# Side-chain swaps in a minibinder for Legionella Lade_1434

The target is the UPF0125 protein Lade_1434 from Legionella, or possibly one domain of it.

Target sequence: MLQVEVIYISQDQRIFHKKLTCPVESTVREVIILSGLYNRHPETKEFAVGIFSKPANLDDPVKQGDRIEVYRPLLIDPKESRRQRAKKKTSVGLSR

Starting minibinder: GEESEEERRFRRFVALKQAIRSALVYQPLSREERRRMEPLREEAEELVRDGYGEARYRRLLGRFEREFPDLYRAFQRQEREGAALARRAQ

The predicted pose of the binder on its target:
């Protein structure tokens, strides 16, 4: 069994901070589900995740002591269906 | 419910770390901006994990403001709006 934690701060400043145990080879997704975060804060299903402030994927395995983090977007770019994500993705990189 | 002093301190530290990570994930930062942000990310992780204290928090906050003033102002605005939402939800 691994000891891990999940942390998230919602828009209204509530902190979700859960410490839990999970089976060896559990994924980030499985730990988040086990923590109850998706039920308490359904919006988090759409957000990026990380481990110790580094990028992670939902299917990545967790390790002993990992802190899984879920990142709420800054409101500089409101949630609107615009083409900006595709344009920014295309312009990202070394095109100086 | 009222938050304890320790809980308020922890939330502030995590909120600052989240803002830095959110900028790296969601904002269209140039390669140079990403490079300048990386030391802030490392300090934020250390602040939350190992050695938090008010002085380290204030130094990191000041570096964020100095290096990325527009993102810092967005972070502060979100914190103010979030506090207002928290009051209404009670």
């Amino acid at each position: 069994m691994l000891q891990v934690e999940v942390i998230y701060i919602s828009q209204d400043q509530r902190i979700f901070h859960k410490k839990l145990t999970c089976p060896v080879e559990s994924t980030v997704r499985e730990v988040i589900i086990l923590s109850g975060l998706y039920n308490r804060h359904p919006e988090t299903k759409e957000f990026a995740v990380g481990i110790f402030s580094k990028p992670a994927n939902l299917d990545d395995p967790v390790k002993q002591g990992d802190r899984i983090e879920v990142y709420r977007p800054l409101l500089i770019d409101p949630k609107e269906s615009r083409r900006q994500r595709a344009k920014k993705k295309t312009s990202v990189g070394l095109s100086r | 419910g009222e938050e304890s002093e320790e809980e308020r301190r922890f939330r502030r530290f995590v909120a600052l770390k989240q803002a830095i990570r959110s900028a790296l994930v969601y904002q269209p930062l140039s390669r140079e901006e990403r490079r300048r942000m990386e030391p802030l990310r490392e300090e934020a992780e250390e602040l939350v994990r190992d050695g938090y204290g008010e002085a380290r928090y204030r130094r990191l906050l000041g570096r964020f403001e100095r290096e990325f003033p527009d993102l810092y102002r967005a972070f502060q605005r979100q914190e103010r709006e979030g506090a207002a939402l928290a009051r209404r939800a009670q």

All structures and outcomes here are predictions rather than measurements, and real binding may differ.

## Round 1: A15I

Ala15, on the binder's first helix, only grazes target Ile9. Replacing it with isoleucine is computed to be unfavorable, so the starting design remains the incumbent, the best design so far.

The larger side chain does settle against target Ile9, but binder Phe10 loses target Ile15 and binder Arg11 loses target Gln13. The branched bulk may nudge this stretch of helix off the target's strands, costing more than it gains.

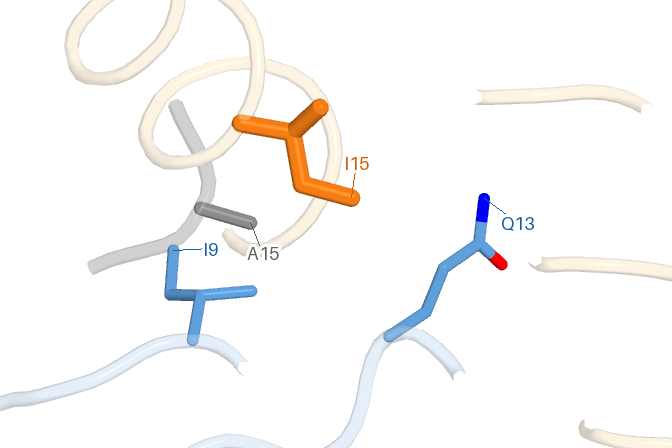
The A15I swap, with the old side chain in gray, the new one in orange, and target Ile9 and Gln13 in blue. Only one of the repeated predictions is pictured each time, with dashes for its possible hydrogen bonds; the text follows the consensus of the predictions, so the two can differ.

## Round 2: L61A

Binder Leu61, in helix 3, has no consistent contact with the target. Trimming it to alanine is computed to be neutral, and the incumbent stays. The alanine is also off the interface, and although binder Arg21 loses touch with target Pro55, this appears to matter little.

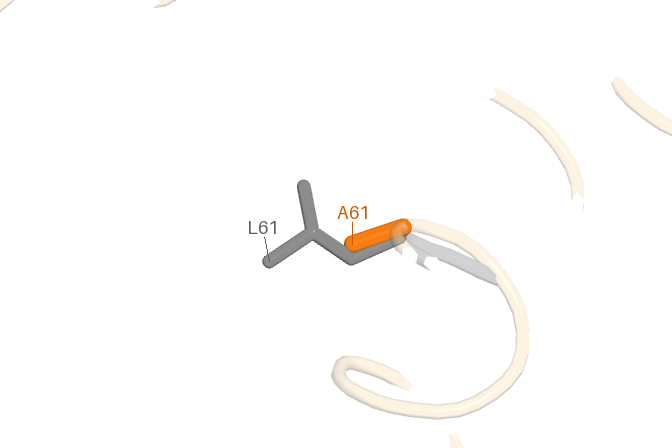
The L61A swap, with the old binder laid onto the new pose and no target residue near enough to draw.

## Round 3: V14E

Val14, in binder helix 1, rests against the target's strand residues Ile7 and Ile9. A swap to glutamate is computed to be favorable, and this design becomes the incumbent.

Glu14 still touches both isoleucines, presumably through its methylene groups, while its negative charge lies near that of target Glu69. Such a pairing would normally be a liability, so the contacts do not explain the gain.

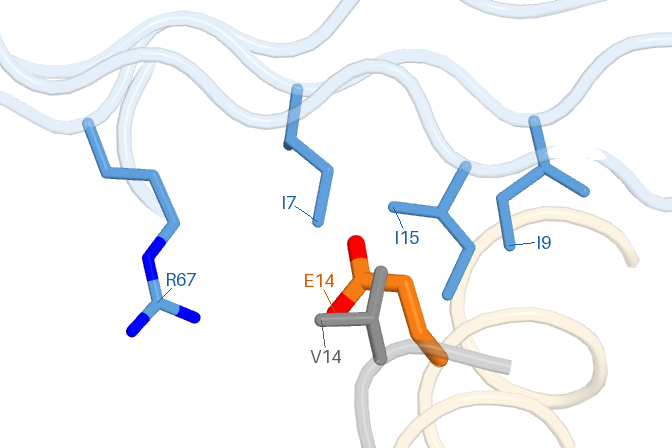
The V14E swap beside target Ile7, Ile9, Ile15 and Arg67.

## Round 4: R11A

Binder Arg11, a turn earlier on helix 1, lies against target Gln13 and Ile15. Cutting it back to alanine is computed to be unfavorable, and the arginine stays.

Ala11 hardly reaches target Ile15 and no longer meets Gln13. Elsewhere, binder Arg21 gains a hydrogen bond to target Tyr71 and binder Val25 meets the same ring, while binder Glu45 loses target Phe52. The long arginine probably covers an edge of the site that a methyl group cannot.

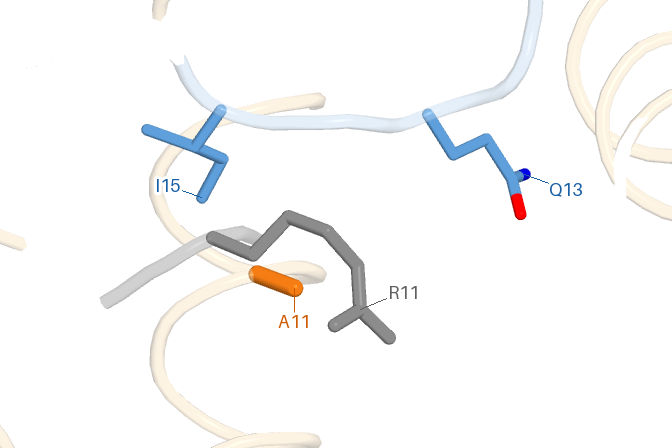
The R11A swap with target Gln13 and Ile15.

## Round 5: Q78E

Gln78, in binder helix 4, touches target Leu74 and hydrogen-bonds to the backbone of target Leu75. Glutamate, similar in shape but charged, is computed to be unfavorable and is not kept.

Glu78 retains these contacts and adds a salt bridge to target Arg72. However, binder Leu71 and Ala74 lose target Leu74, and binder Leu85 loses target Gln11. The new charge pair may draw helix 4 away from its best fit.

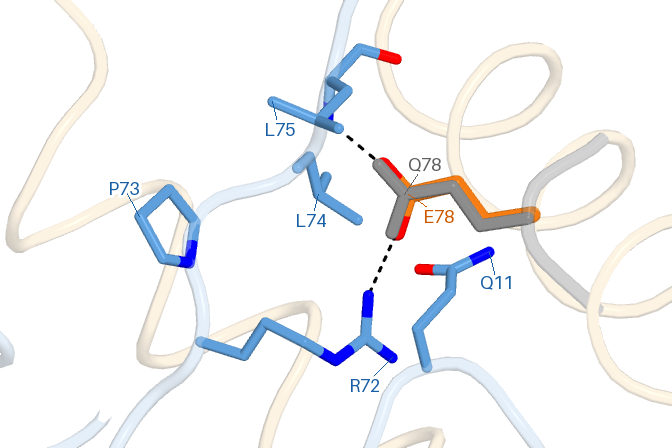
The Q78E swap among target Gln11, Arg72, Pro73, Leu74 and Leu75.

## Round 6: A74L

Binder Ala74, also in helix 4, sits against Leu74 and Ile76 of a target loop. Enlarging it to leucine is computed to be unfavorable, leaving the incumbent in place.

The new side chain reaches target Leu75 as well, but binder Leu71 parts from target Ile76. Alanine likely lets the helix approach closely, whereas leucine acts as a wedge despite matching the loop's nonpolar character.

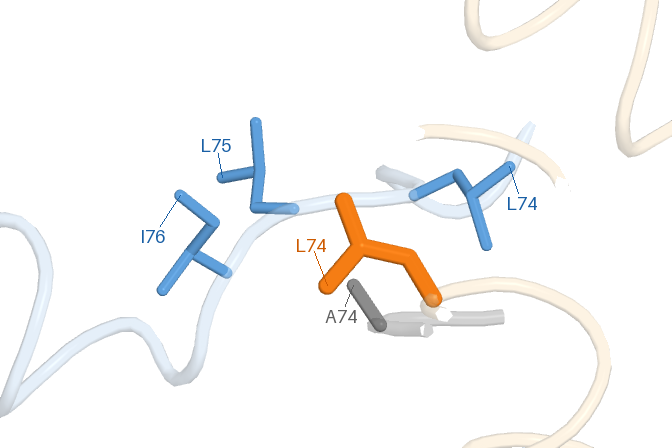
The binder's A74L swap against target Leu74, Leu75 and Ile76.

## Round 7: Q18Y

In the incumbent, Gln18 of helix 1 touches target Ile9. Tyrosine here is computed to be strongly unfavorable, and the swap is dropped.

The ring contacts target Ile9, Glu69 and Tyr71, and the residue hydrogen-bonds to the backbone of target Ile7. Binder Lys17 gains a hydrogen bond to target Ser53, but binder Glu14 loses both target isoleucines. Fitting the hydroxyl-tipped ring against the strand may displace the neighboring turn of the helix.

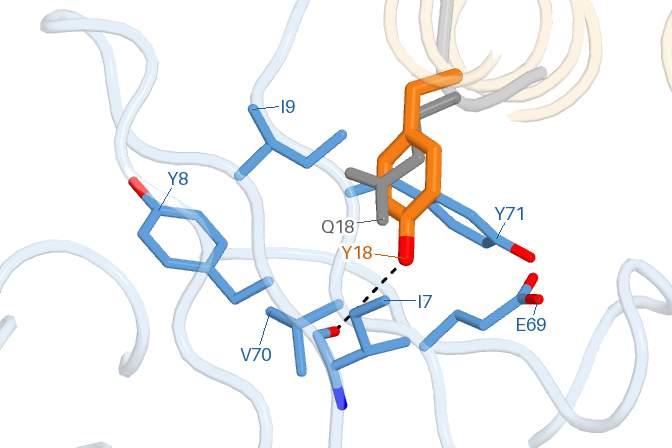
The Q18Y swap with target Ile7 to Ile9 and Glu69 to Tyr71.

## Round 8: Y26W

Tyr26, at the end of binder helix 1, lies against target Ala48, Tyr71 and Pro73 and hydrogen-bonds to the backbones of Ala48 and Tyr71. Changing it to tryptophan is computed to be unfavorable, so tyrosine is retained.

Trp26 touches only target Phe47 and Pro73, and the backbone hydrogen bonds are gone. The site seems to suit the size of tyrosine and its hydroxyl, which can both donate and accept a hydrogen bond.

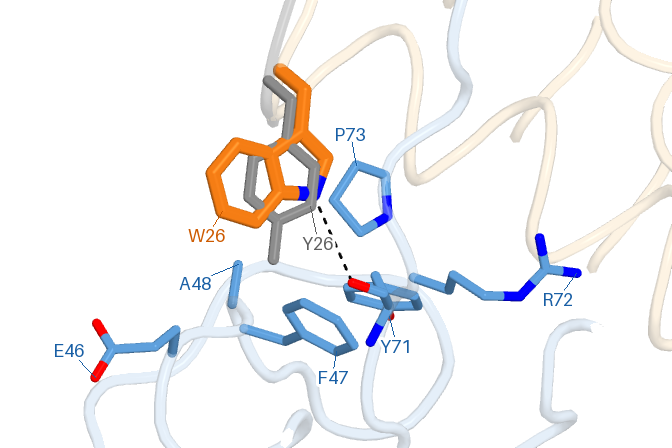
The Y26W swap with target Glu46 to Ala48 and Tyr71 to Pro73.

## Round 9: R21M

Binder Arg21, in helix 1, contacts target Ser53 and Tyr71 and hydrogen-bonds to the Ser53 backbone. Methionine in its place is computed to be strongly favorable, making V14E+R21M the incumbent.

Met21 gives up the hydrogen bond but nestles among target Ser53, Lys54, Pro55 and Tyr71. Binder Val25 now reaches target Pro55 and Tyr71 too. A flexible, nonpolar chain probably suits these proline and tyrosine rings better, and avoids the cost of partly burying a charge.

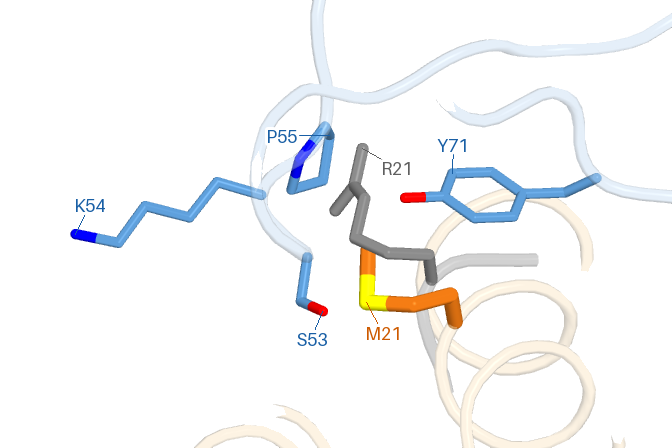
The R21M swap among target Ser53, Lys54, Pro55 and Tyr71.

## Round 10: D50L

Asp50, in binder helix 2, has no regular partner on the target. Leucine is computed to be neutral here and is not adopted. It finds no partner either, which likely explains the result. A salt bridge between binder Arg77 and target Asp77 disappears without evident cost.

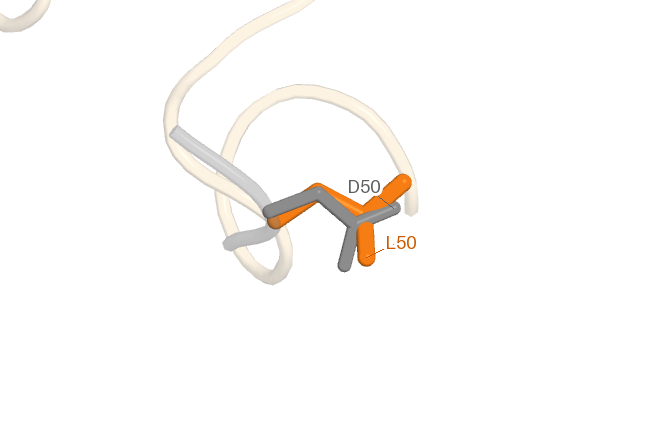
The D50L swap, with no target residue close enough to show.

## Round 11: K17Q

Binder Lys17, in helix 1, forms a salt bridge with target Glu69 but also lies near the positive target Arg67. The swap to glutamine is computed to be neutral, and the incumbent keeps lysine.

Gln17 hydrogen-bonds to target Ser53 and Glu69. Binder Glu45 loses its contact with target Phe52, its hydrogen bond to Ser53 and its salt bridge to Arg67. That arginine instead pairs with binder Glu14 and touches binder Val48, while binder Gln78 gains a hydrogen bond to target Arg72. The polar network appears able to rearrange, with gains offsetting losses.

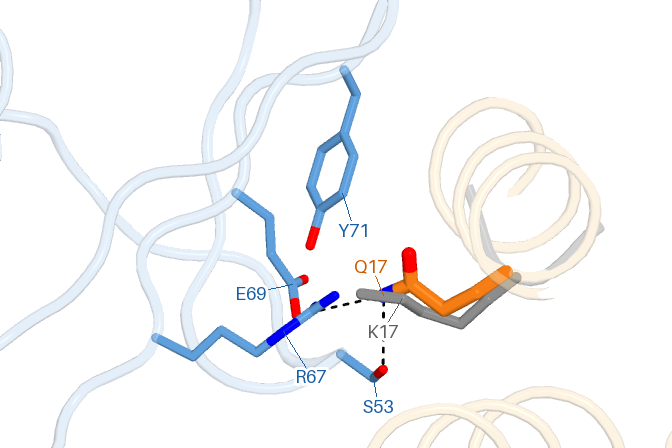
The K17Q swap near target Ser53, Arg67, Glu69 and Tyr71.

## Round 12: A55E

Ala55, in binder helix 3, does not engage the target. Glutamate is computed to make no real difference, so the incumbent stands. The added charge stays out of the interface, and the bridge from binder Arg77 to target Asp77 again drops out.

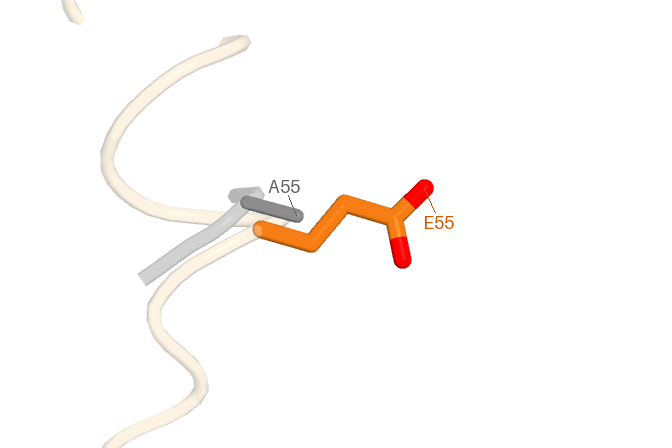
The A55E swap, with no target residue in drawing range.

## Round 13: R41W

Binder Arg41, in helix 2, lies along target Ser53 and Lys54 and hydrogen-bonds to the Ser53 backbone. Substituting tryptophan is computed to be strongly unfavorable, and arginine remains.

Trp41 makes the same contacts, binder Leu24 gains target Pro55, and target Arg67 switches its salt bridge from binder Glu45 to Glu14. That switch carries no net penalty in round 11, so the contacts do not account for so large a loss. The rigid indole may simply fit poorly beside this loop.

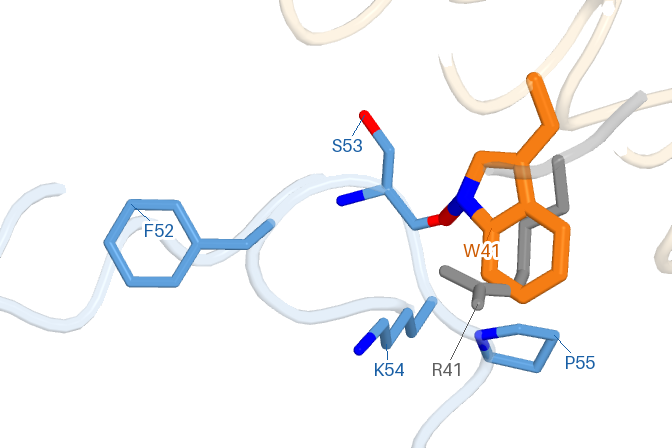
The R41W swap beside target Phe52, Ser53, Lys54 and Pro55.

## Round 14: R9E

Binder Arg9 belongs to helix 1 but makes no lasting target contact. Reversing its charge with glutamate is computed to be neutral and is not carried forward. Glu9 is likewise outside the interface, and only the pairing of binder Arg77 with target Asp77 is lost.

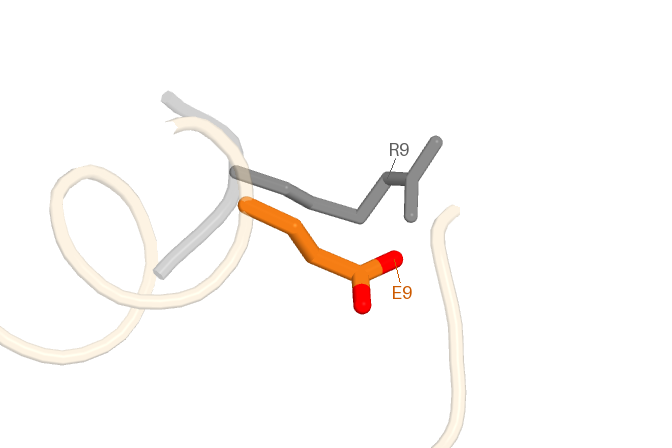
The R9E swap, with no target residue near enough to appear.

## Round 15: E32S

Glu32, in binder helix 2, has no stable hold on the target. Serine is computed to be neutral, and the incumbent is unchanged. The shorter side chain forms no persistent contact either, suggesting that the interface does not need this charge.

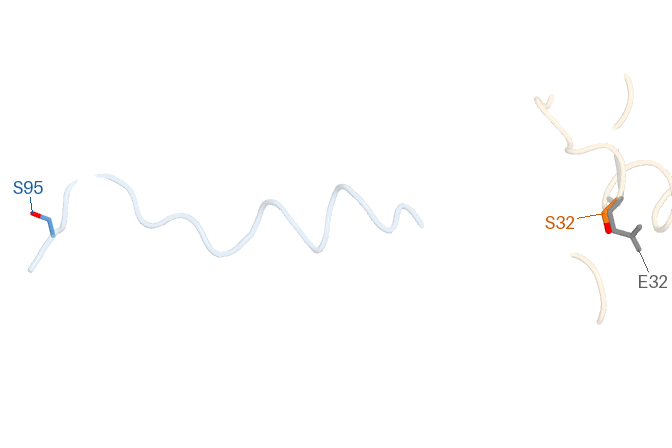
The E32S swap with target Ser95.

## Round 16: E32D

The same unengaged binder Glu32 now becomes aspartate, which keeps the charge on a shorter chain. This too is computed to be neutral, and glutamate stays. Asp32 gains no partner, and the link between binder Arg77 and target Asp77 is again lost, so that salt bridge looks dispensable.

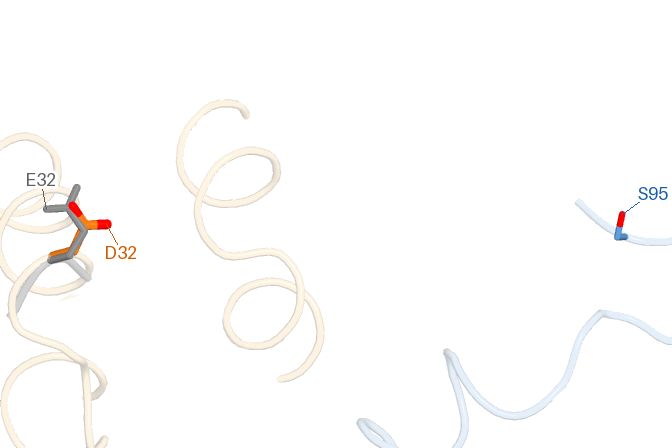
The E32D swap with target Ser95.

## Round 17: Q18F

In the present incumbent, Gln18 of helix 1 leans on target Tyr71. Phenylalanine is computed to be neutral and is not adopted.

Phe18 contacts target Ile7, Ile9, Glu69 and Tyr71, but binder Phe10 loses Ile7 and binder Glu14 loses Ile9. Target Arg67 trades binder Glu45 for Glu14, and binder Lys17 gains a hydrogen bond to target Ser53. The ring seems mostly to take over surface that its neighbors already cover. The contrast with Q18Y points to tyrosine's hydroxyl as the problem, although the two swaps are made on different incumbents.

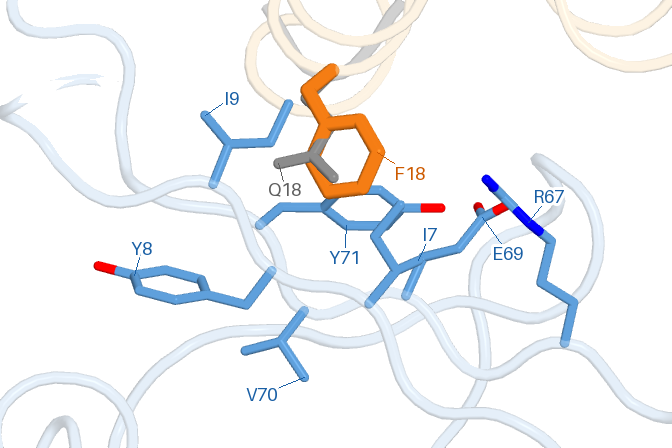
The Q18F swap with target Ile7 to Ile9, Arg67, and Glu69 to Tyr71.

## The final design: V14E+R21M

The best design overall carries V14E+R21M and is computed to be strongly favorable relative to the start, with R21M the larger step. Its interface is predicted with confidence.

Final sequence: GEESEEERRFRRFEALKQAIMSALVYQPLSREERRRMEPLREEAEELVRDGYGEARYRRLLGRFEREFPDLYRAFQRQEREGAALARRAQ

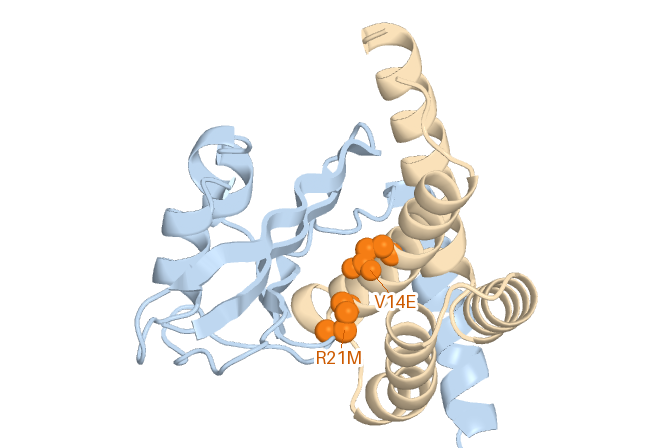
The final complex, with the target in pale blue, the binder in pale orange, and the V14E+R21M side chains as orange spheres.

## What this target wants from a binder

The predictions favor an interface carried by binder helix 1. At position 21 they prefer flexible, nonpolar methionine to arginine, joining binder Val25 over target Pro55 and Tyr71. At position 26 they favor tyrosine, which bonds to the target backbone. Over the target's strand isoleucines, they prefer the long arginine to alanine at 11, glutamate to valine at 14, and a small alanine at 15. Position 17 accepts lysine or glutamine, and position 18 glutamine or phenylalanine.

On the supporting helices, the predictions favor binder Arg41 beside target Ser53 and Lys54, and the binder's small Ala74 and uncharged Gln78 along the target loop from Leu74 to Ile76. The swaps tried outside the interface, at binder positions 9, 32, 50, 55 and 61, make little computed difference.

The predictions argue against extra bulk at binder positions 15 and 74, tryptophan at 26 or 41, tyrosine at 18, and a negative charge at 78. Several of these swaps add a contact while their neighbors lose others, so a new interaction is best judged by its effect on the whole modelled interface.